# A nanobody against a DUF488 family protein

The target was a DUF488 family protein from Alcaligenaceae.

Target sequence: MVGRVFLDRIQNAIHHPAVDHPRVLTDRLWPRGLRKEALGDIQWYKEASPSTELRKVFHAGELDVPAFQIAYTKQLLSEASCLDPLLTLLNNGDITLLTATKDASTSYLSVLKAVLLDRATHRHNVKAP

Starting nanobody, numbered sequentially along the chain: QVQLVESGGGLVQAGDSLRLSCAASGRTSSNQVMAWFRQAPGKEREFVAAIIIIIGGTYYADSVRGRFTISKDNAKNTVNLRMNSLKSEDTAIYYCAAARLYRVKTPGSASSYDYWGQGTQVTVSS

Folding the sequences together gives this model.
Amino acid sequence: MVGRVFLDRIQNAIHHPAVDHPRVLTDRLWPRGLRKEALGDIQWYKEASPSTELRKVFHAGELDVPAFQIAYTKQLLSEASCLDPLLTLLNNGDITLLTATKDASTSYLSVLKAVLLDRATHRHNVKAP
Amino acid sequence: QVQLVESGGGLVQAGDSLRLSCAASGRTSSNQVMAWFRQAPGKEREFVAAIIIIIGGTYYADSVRGRFTISKDNAKNTVNLRMNSLKSEDTAIYYCAAARLYRVKTPGSASSYDYWGQGTQVTVSS
């Protein structure tokens, strides 16, 4: 059964006990100021995050937000195997994706969530003729 | 291969609302980005709004942000543009456009869109 995808900041999540589902930090770089022992049961999986190249051009001001989201969507569709660990979790229930960025709902996580749900839904919607 | 048909245009007064619809038919799986452009008499075609179908991300020209809303209806294979607080400068022919994602670097570039509708006239009187 395909679960739901929740988004939150890692700074909030470390102050709350886990719900009965996986929580995954997906940032490529380790958050400044976060100690490793604070993760608890939170997993770290960085392979689906925006590439180093994409992050560099975005932070240099060479891409606006729309262009960044389009490029990141293209990355996720072309590198589909990097989604497999997250899809495995999502196919077994709800998951929470975490980022250190200030606004999780408007971060790259919104793109990742949408692509994950699209991939998971298409797998589940196969019908026999 | 893909056909786009706009509807919902008309004559309204400033301050009114209108809803445009774009019905897609054919191999609609190719419609990964859908957009509205408009062209006023004597002006170049300009970007209005776009939606990236797979992620639901929406993008707006500054001139319409906060007044117009683009949305999709997956059950009907339609993309809608709800236009609130219409102004005389919104008078134009509105075109629906569609593209494959790999063709689009920014949603506002008309050259990225492979499929275009015939257009629907929106006229806003003062």
């Amino acid at each position: 059964m395909v679960g739901r995808v929740f988004l939150d900041r890692i700074q909030n999540a470390i102050h709350h006990p886990a719900v009965d589902h996986p929580r995954v930090l997906t940032d490529r770089l380790w958050p400044r100021g976060l100690r490793k022992e604070a993760l608890g049961d939170i997993q770290w999986y960085k392979e689906a995050s925006p590439s180093t190249e994409l992050r560099k051009v975005f932070h240099a001001g060479e891409l606006d937000v729309p262009a960044f989201q389009i490029a990141y969507t293209k990355q996720l569709l072309s590198e589909a195997s990097c989604l497999d660990p997250l899809l495995t979790l999502l196919n077994n229930g709800d998951i929470t994706l975490l980022t250190a960025t200030k606004d999780a709902s408007t971060s790259y996580l919104s793109v990742l969530k949408a692509v994950l749900l699209d991939r998971a839904t298409h797998r589940h919607n196969v019908k026999a003729p | 291969q893909v056909q786009l048909v706009e509807s919902g245009g008309g004559l309204v007064q400033a301050g009114d609302s209108l809803r445009l619809s774009c019905a897609a038919s054919g191999r609609t799986s190719s419609n990964q980005v859908m957009a509205w452009f408009r062209q006023a008499p004597g002006k170049e075609r300009e970007f209005v709004a776009a939606i990236i179908i797979i992620i639901g991300g929406t993008y707006y020209a500054d001139s319409v942000r906060g007044r117009f809303t683009i949305s999709k209806d997956n059950a009907k294979n339609t993309v809608n543009l709800r236009m609130n607080s219409l102004k005389s400068e919104d008078t134009a022919i509105y075109y629906c456009a569609a593209a494959r994602l790999y063709r689009v670097k920014t949603p506002g570039s008309a050259s990225s869109y492979d499929y275009w509708g015939q257009g629907t006239q929106v006229t806003v009187s003062s």

All structures and effects on binding were computed, not measured.

## The CDR2 and CDR3 loops

We began with two changes to the binder, G57→A in CDR2 and Y102→G in CDR3. G57 had no steady contact, and Y102 only grazed target K74. Computed binding stayed about level, so the starting design remained the running best. Both new residues merely brushed the target, at Q69 and K74 respectively. Binder S30 and I54 gained contacts with target D118 and V115, while binder L101 lost K74. The tyrosine ring had probably been contributing little.

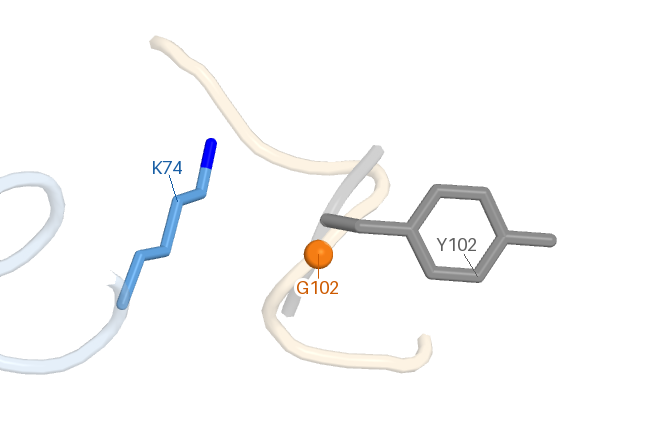
Y102→G beside target K74, with the old side chain gray, the new one orange and target residues blue. Throughout, dashed lines are the polar contacts of just the one model drawn; the text goes by what most predictions agree on, which may be fewer bonds.

The next mutant combined I55→F, L101→G, Y102→W and P107→A. Besides Y102, this replaced three packing residues: I55 lay against target V111 and A114, L101 against T73 and K74, and P107 against I70. The modelled interface deteriorated. The nanobody took a different pose, with F55 on target V24, Q43, Y45 and L89, and W102 on H21, P22, Q43 and L89. G101 and A107 held nothing steadily, so trimming them may have loosened the original site.

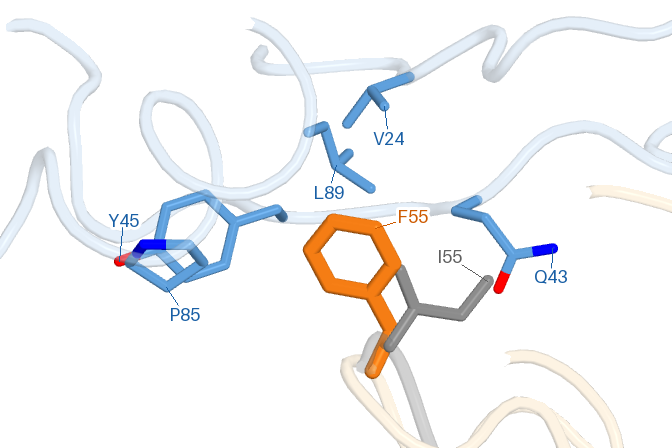
I55→F with target V24, Q43, Y45 and L89, the old binder laid onto the new pose.

I55→L and P107→V revisited the contacts with target V111, A114 and I70. Computed binding went down sharply, and no reliable pose emerged. Both new residues were hydrophobic, suggesting that isoleucine's shape, proline's rigidity or both mattered too.

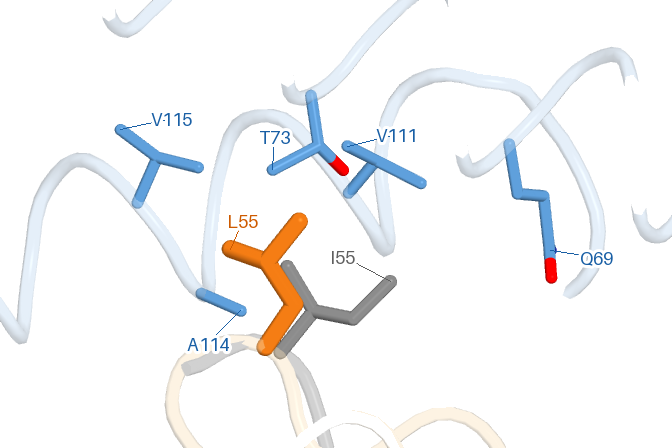
I55→L near target V111, A114 and V115, laid onto the earlier pose.

Then came I55→K, Y59→S, Y102→F and V104→T. Beyond the I55 and Y102 contacts, Y59 had packed on target P66 and hydrogen-bonded to Q69, and V104 had made a backbone hydrogen bond with K74. The calculation strongly disfavored this mutant and could not place it with confidence. A charge beside nonpolar target V111 and A114 was one plausible cost, and the loss of the Y59 ring another.

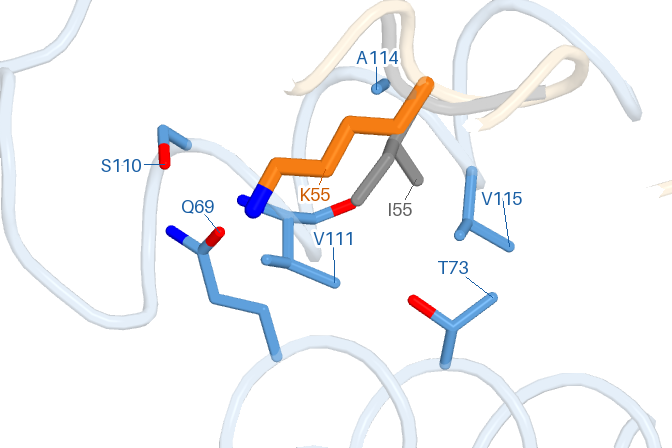
I55→K near target V111, A114 and V115, laid onto the earlier pose.

I52→L and P107→D altered two residues that both rested on target I70. The pair was predicted to destabilize the complex greatly, leaving its arrangement uncertain. Aspartate would be a poor partner for an isoleucine, though the reshaped side chain at 52 could share the blame.

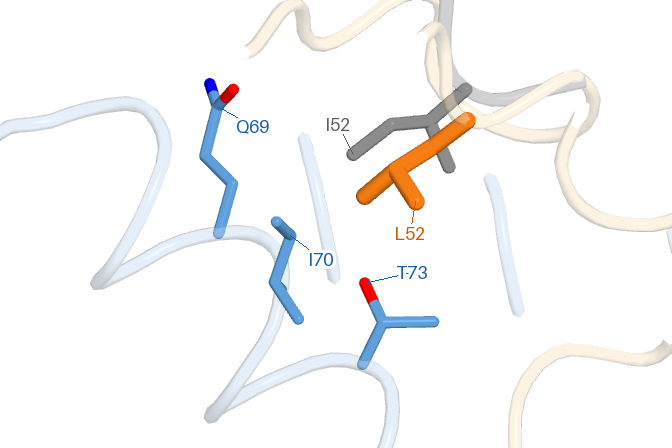
I52→L near target Q69, I70 and T73.

Y102→E and V104→Y addressed target K74, which Y102 grazed and V104 held by a backbone hydrogen bond. Computed binding went down. E102 scarcely reached the lysine despite its opposite charge. Y104 kept the backbone bond and packed on target I70, but binder P107 lost I70, perhaps crowded out. Binder Y59 also traded its bond to target Q69 for one to the P66 backbone, and binder I54 gained V115.

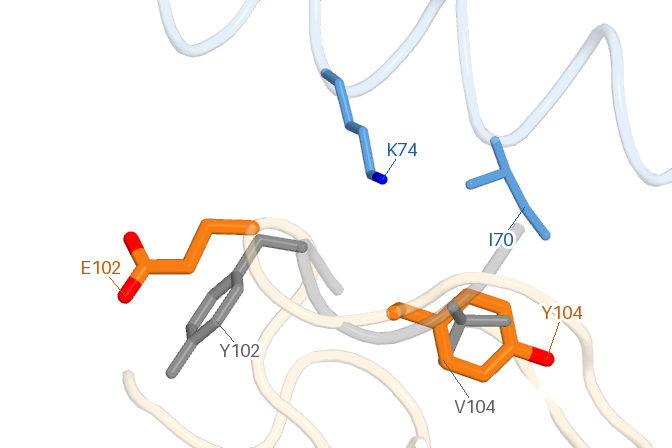
V104→Y and Y102→E beside target I70 and K74.

## Around target P66 and I70

Another mutant carried I52→K, Y59→W, K105→L and P107→W. I52 and P107 had packed on target I70, Y59 had engaged P66 and Q69, and K105 had skimmed A67, I70 and K74. The modelled interface deteriorated badly, with no dependable pose. A charge and two bulky rings may have been too much for this largely nonpolar patch.

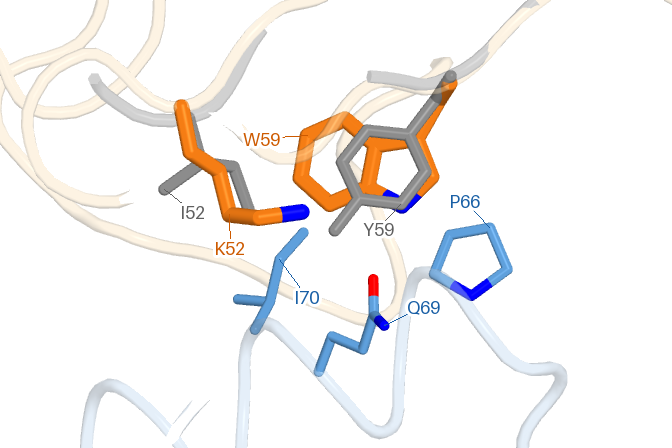
I52→K and Y59→W near target P66, Q69 and I70, laid onto the earlier pose.

Y59→T and L101→Q replaced the tyrosine on target P66 and Q69 and the leucine on T73 and K74. Computed binding fell steeply, and no convincing complex formed. Both changes gave up nonpolar surface, and threonine was probably too short to reach Q69.

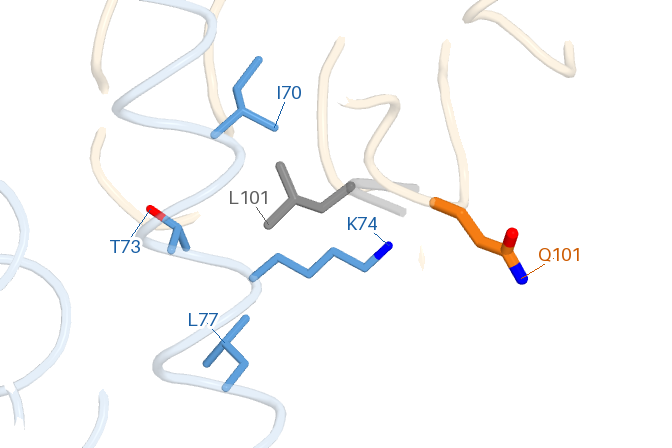
L101→Q near target I70, T73, K74 and L77.

Y59→L came with Y102→G, removing the tyrosine on target P66 and Q69 and the one grazing K74. This was heavily disfavored by the calculation, again without a trustworthy pose. Because G102 had been tolerated alongside A57, suspicion fell on L59, which offered neither a flat ring nor a hydroxyl.

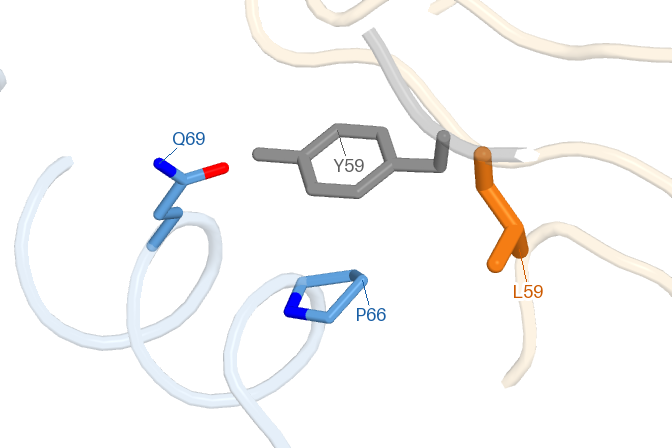
Y59→L near target P66 and Q69.

A99→G and T106→V changed two CDR3 residues with no steady target contact. Together they were predicted to destabilize the complex. Neither new residue gained a partner, and binder L101 slipped off target K74. The contacts explained little, although glycine might have loosened the loop.

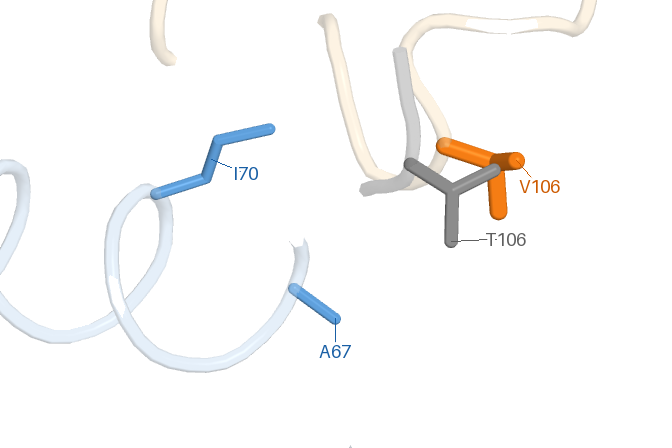
T106→V near target A67 and I70.

I55→M and K105→E altered the packing on target V111 and A114 and the light touch on A67, I70 and K74. Computed binding dropped a long way, and the pose was unresolved. The charge reversal may have contributed, but this was also another setback for a mutant lacking I55. The starting design was still the running best.

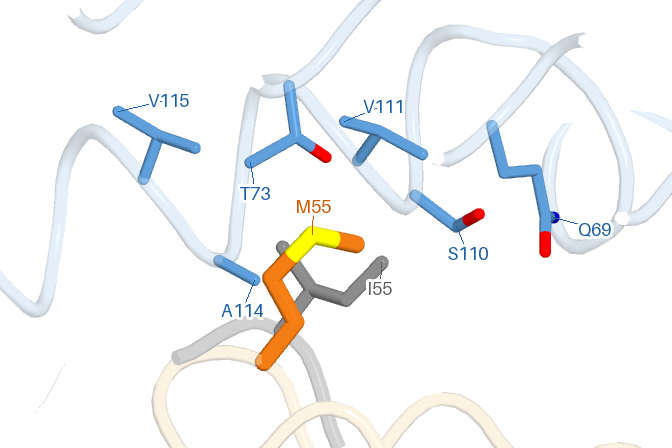
I55→M near target V111, A114 and V115, laid onto the earlier pose.

## CDR3 along the target helix

L101→I and Y102→F were modest changes to the leucine on target T73 and K74 and the tyrosine at the edge of K74. The modelled interface improved, and this mutant became the running best. I101 kept T73, while F102 packed on K74 and L77. Without its hydroxyl, the ring may have settled more easily against leucine and the lysine's hydrocarbon stem, possibly helped by its reshaped neighbor.

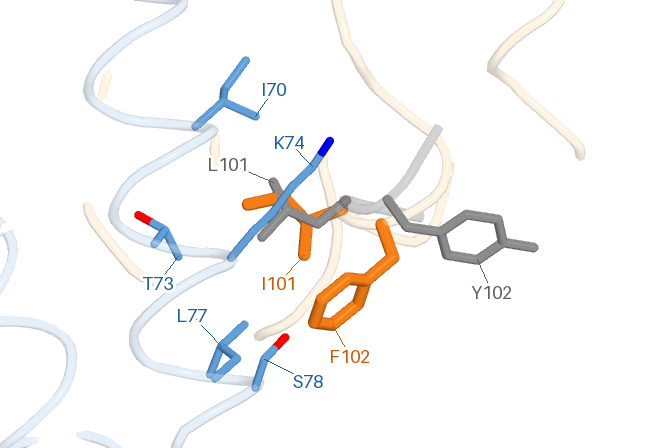
L101→I and Y102→F with target T73, K74 and L77.

On that background, T106→H and S109→T replaced two residues lacking steady contacts. Computed binding went up, and both were carried forward into the running best. H106 hydrogen-bonded to D64 in a target loop, while T109 found no partner. Histidine's longer reach toward the carboxylate was a likely reason, though the changes were not tested apart.

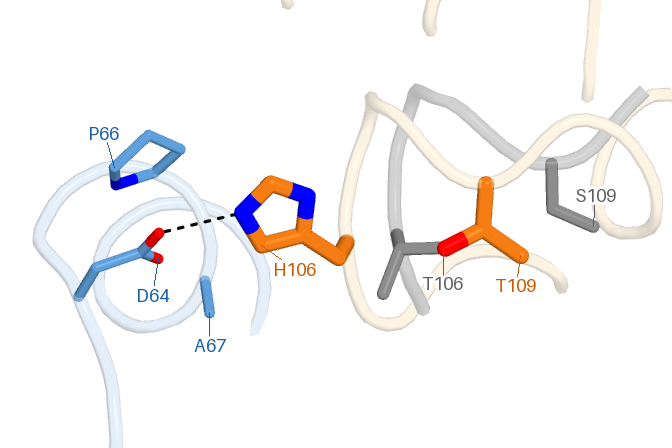
T106→H and S109→T with target D64, P66 and A67.

Next, I101→L and H106→S changed the residues holding target T73 and D64. The mutant was predicted to destabilize the complex severely and was set aside. L101 still packed, on target I70 and T73, but S106 made no steady contact. That pointed toward the lost D64 bond, without excluding a cost from leucine.

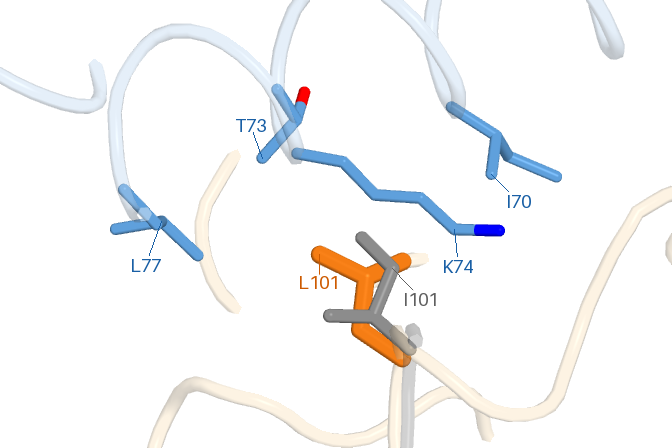
I101→L with target I70, T73, K74 and L77.

## The margins of the interface

N31→D and Q32→L in CDR1 were combined with G56→S in CDR2 and G108→N in CDR3. N31 had brushed target L77, and the others had no steady contact. The calculation favored this mutant, making it the running best. None of the new residues touched the target steadily, but binder H106 now also packed on target P66. Replacing glycines may have steadied the loops, although the contacts could not establish the cause.

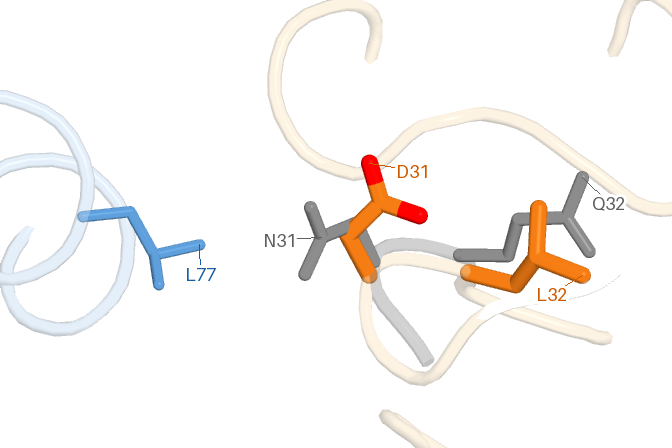
N31→D and Q32→L near target L77.

## What this target wants

That last mutant was the best overall, with a confidently modelled interface and computed binding far above the start. It carried N31→D, Q32→L, G56→S, L101→I, Y102→F, T106→H, G108→N and S109→T.

Final sequence: QVQLVESGGGLVQAGDSLRLSCAASGRTSSDLVMAWFRQAPGKEREFVAAIIIIISGTYYADSVRGRFTISKDNAKNTVNLRMNSLKSEDTAIYYCAAARIFRVKHPNTASSYDYWGQGTQVTVSS

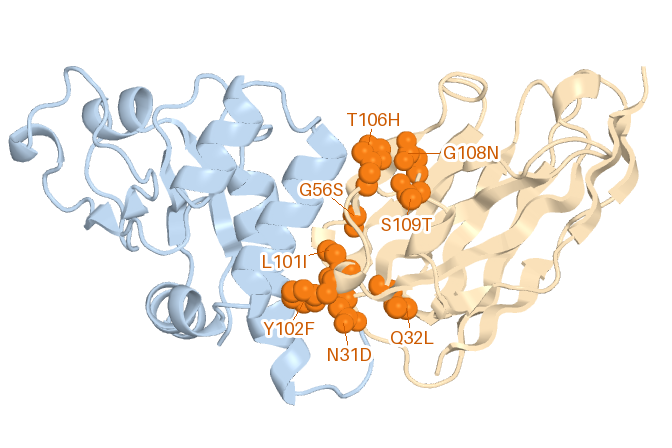
The final complex, with the target pale blue, the binder pale orange and side chains that differ from the start as orange spheres.

The predictions favored closely fitting nonpolar side chains on the target's helices. Binder I52, I101, V104 and P107 surrounded target I70, with I101 also on T73. Binder F102 covered target K74 and L77, while binder I54 and I55 together covered target V111, A114 and V115.

Polar contacts complemented this packing. Binder Y59 and H106 each set a ring on target P66 and made a hydrogen bond, to Q69 and D64 respectively. Binder S30 bonded to target D118, and V104 kept its backbone bond with target K74.

The calculation disfavored every mutant that replaced binder I52, I55, Y59 or P107, even conservatively, although each carried more than one change. On that evidence, the predictions favored keeping those four, avoiding charges against the nonpolar patches and extra bulk near target I70, and pairing isoleucine at binder position 101 with phenylalanine at 102 and histidine at 106.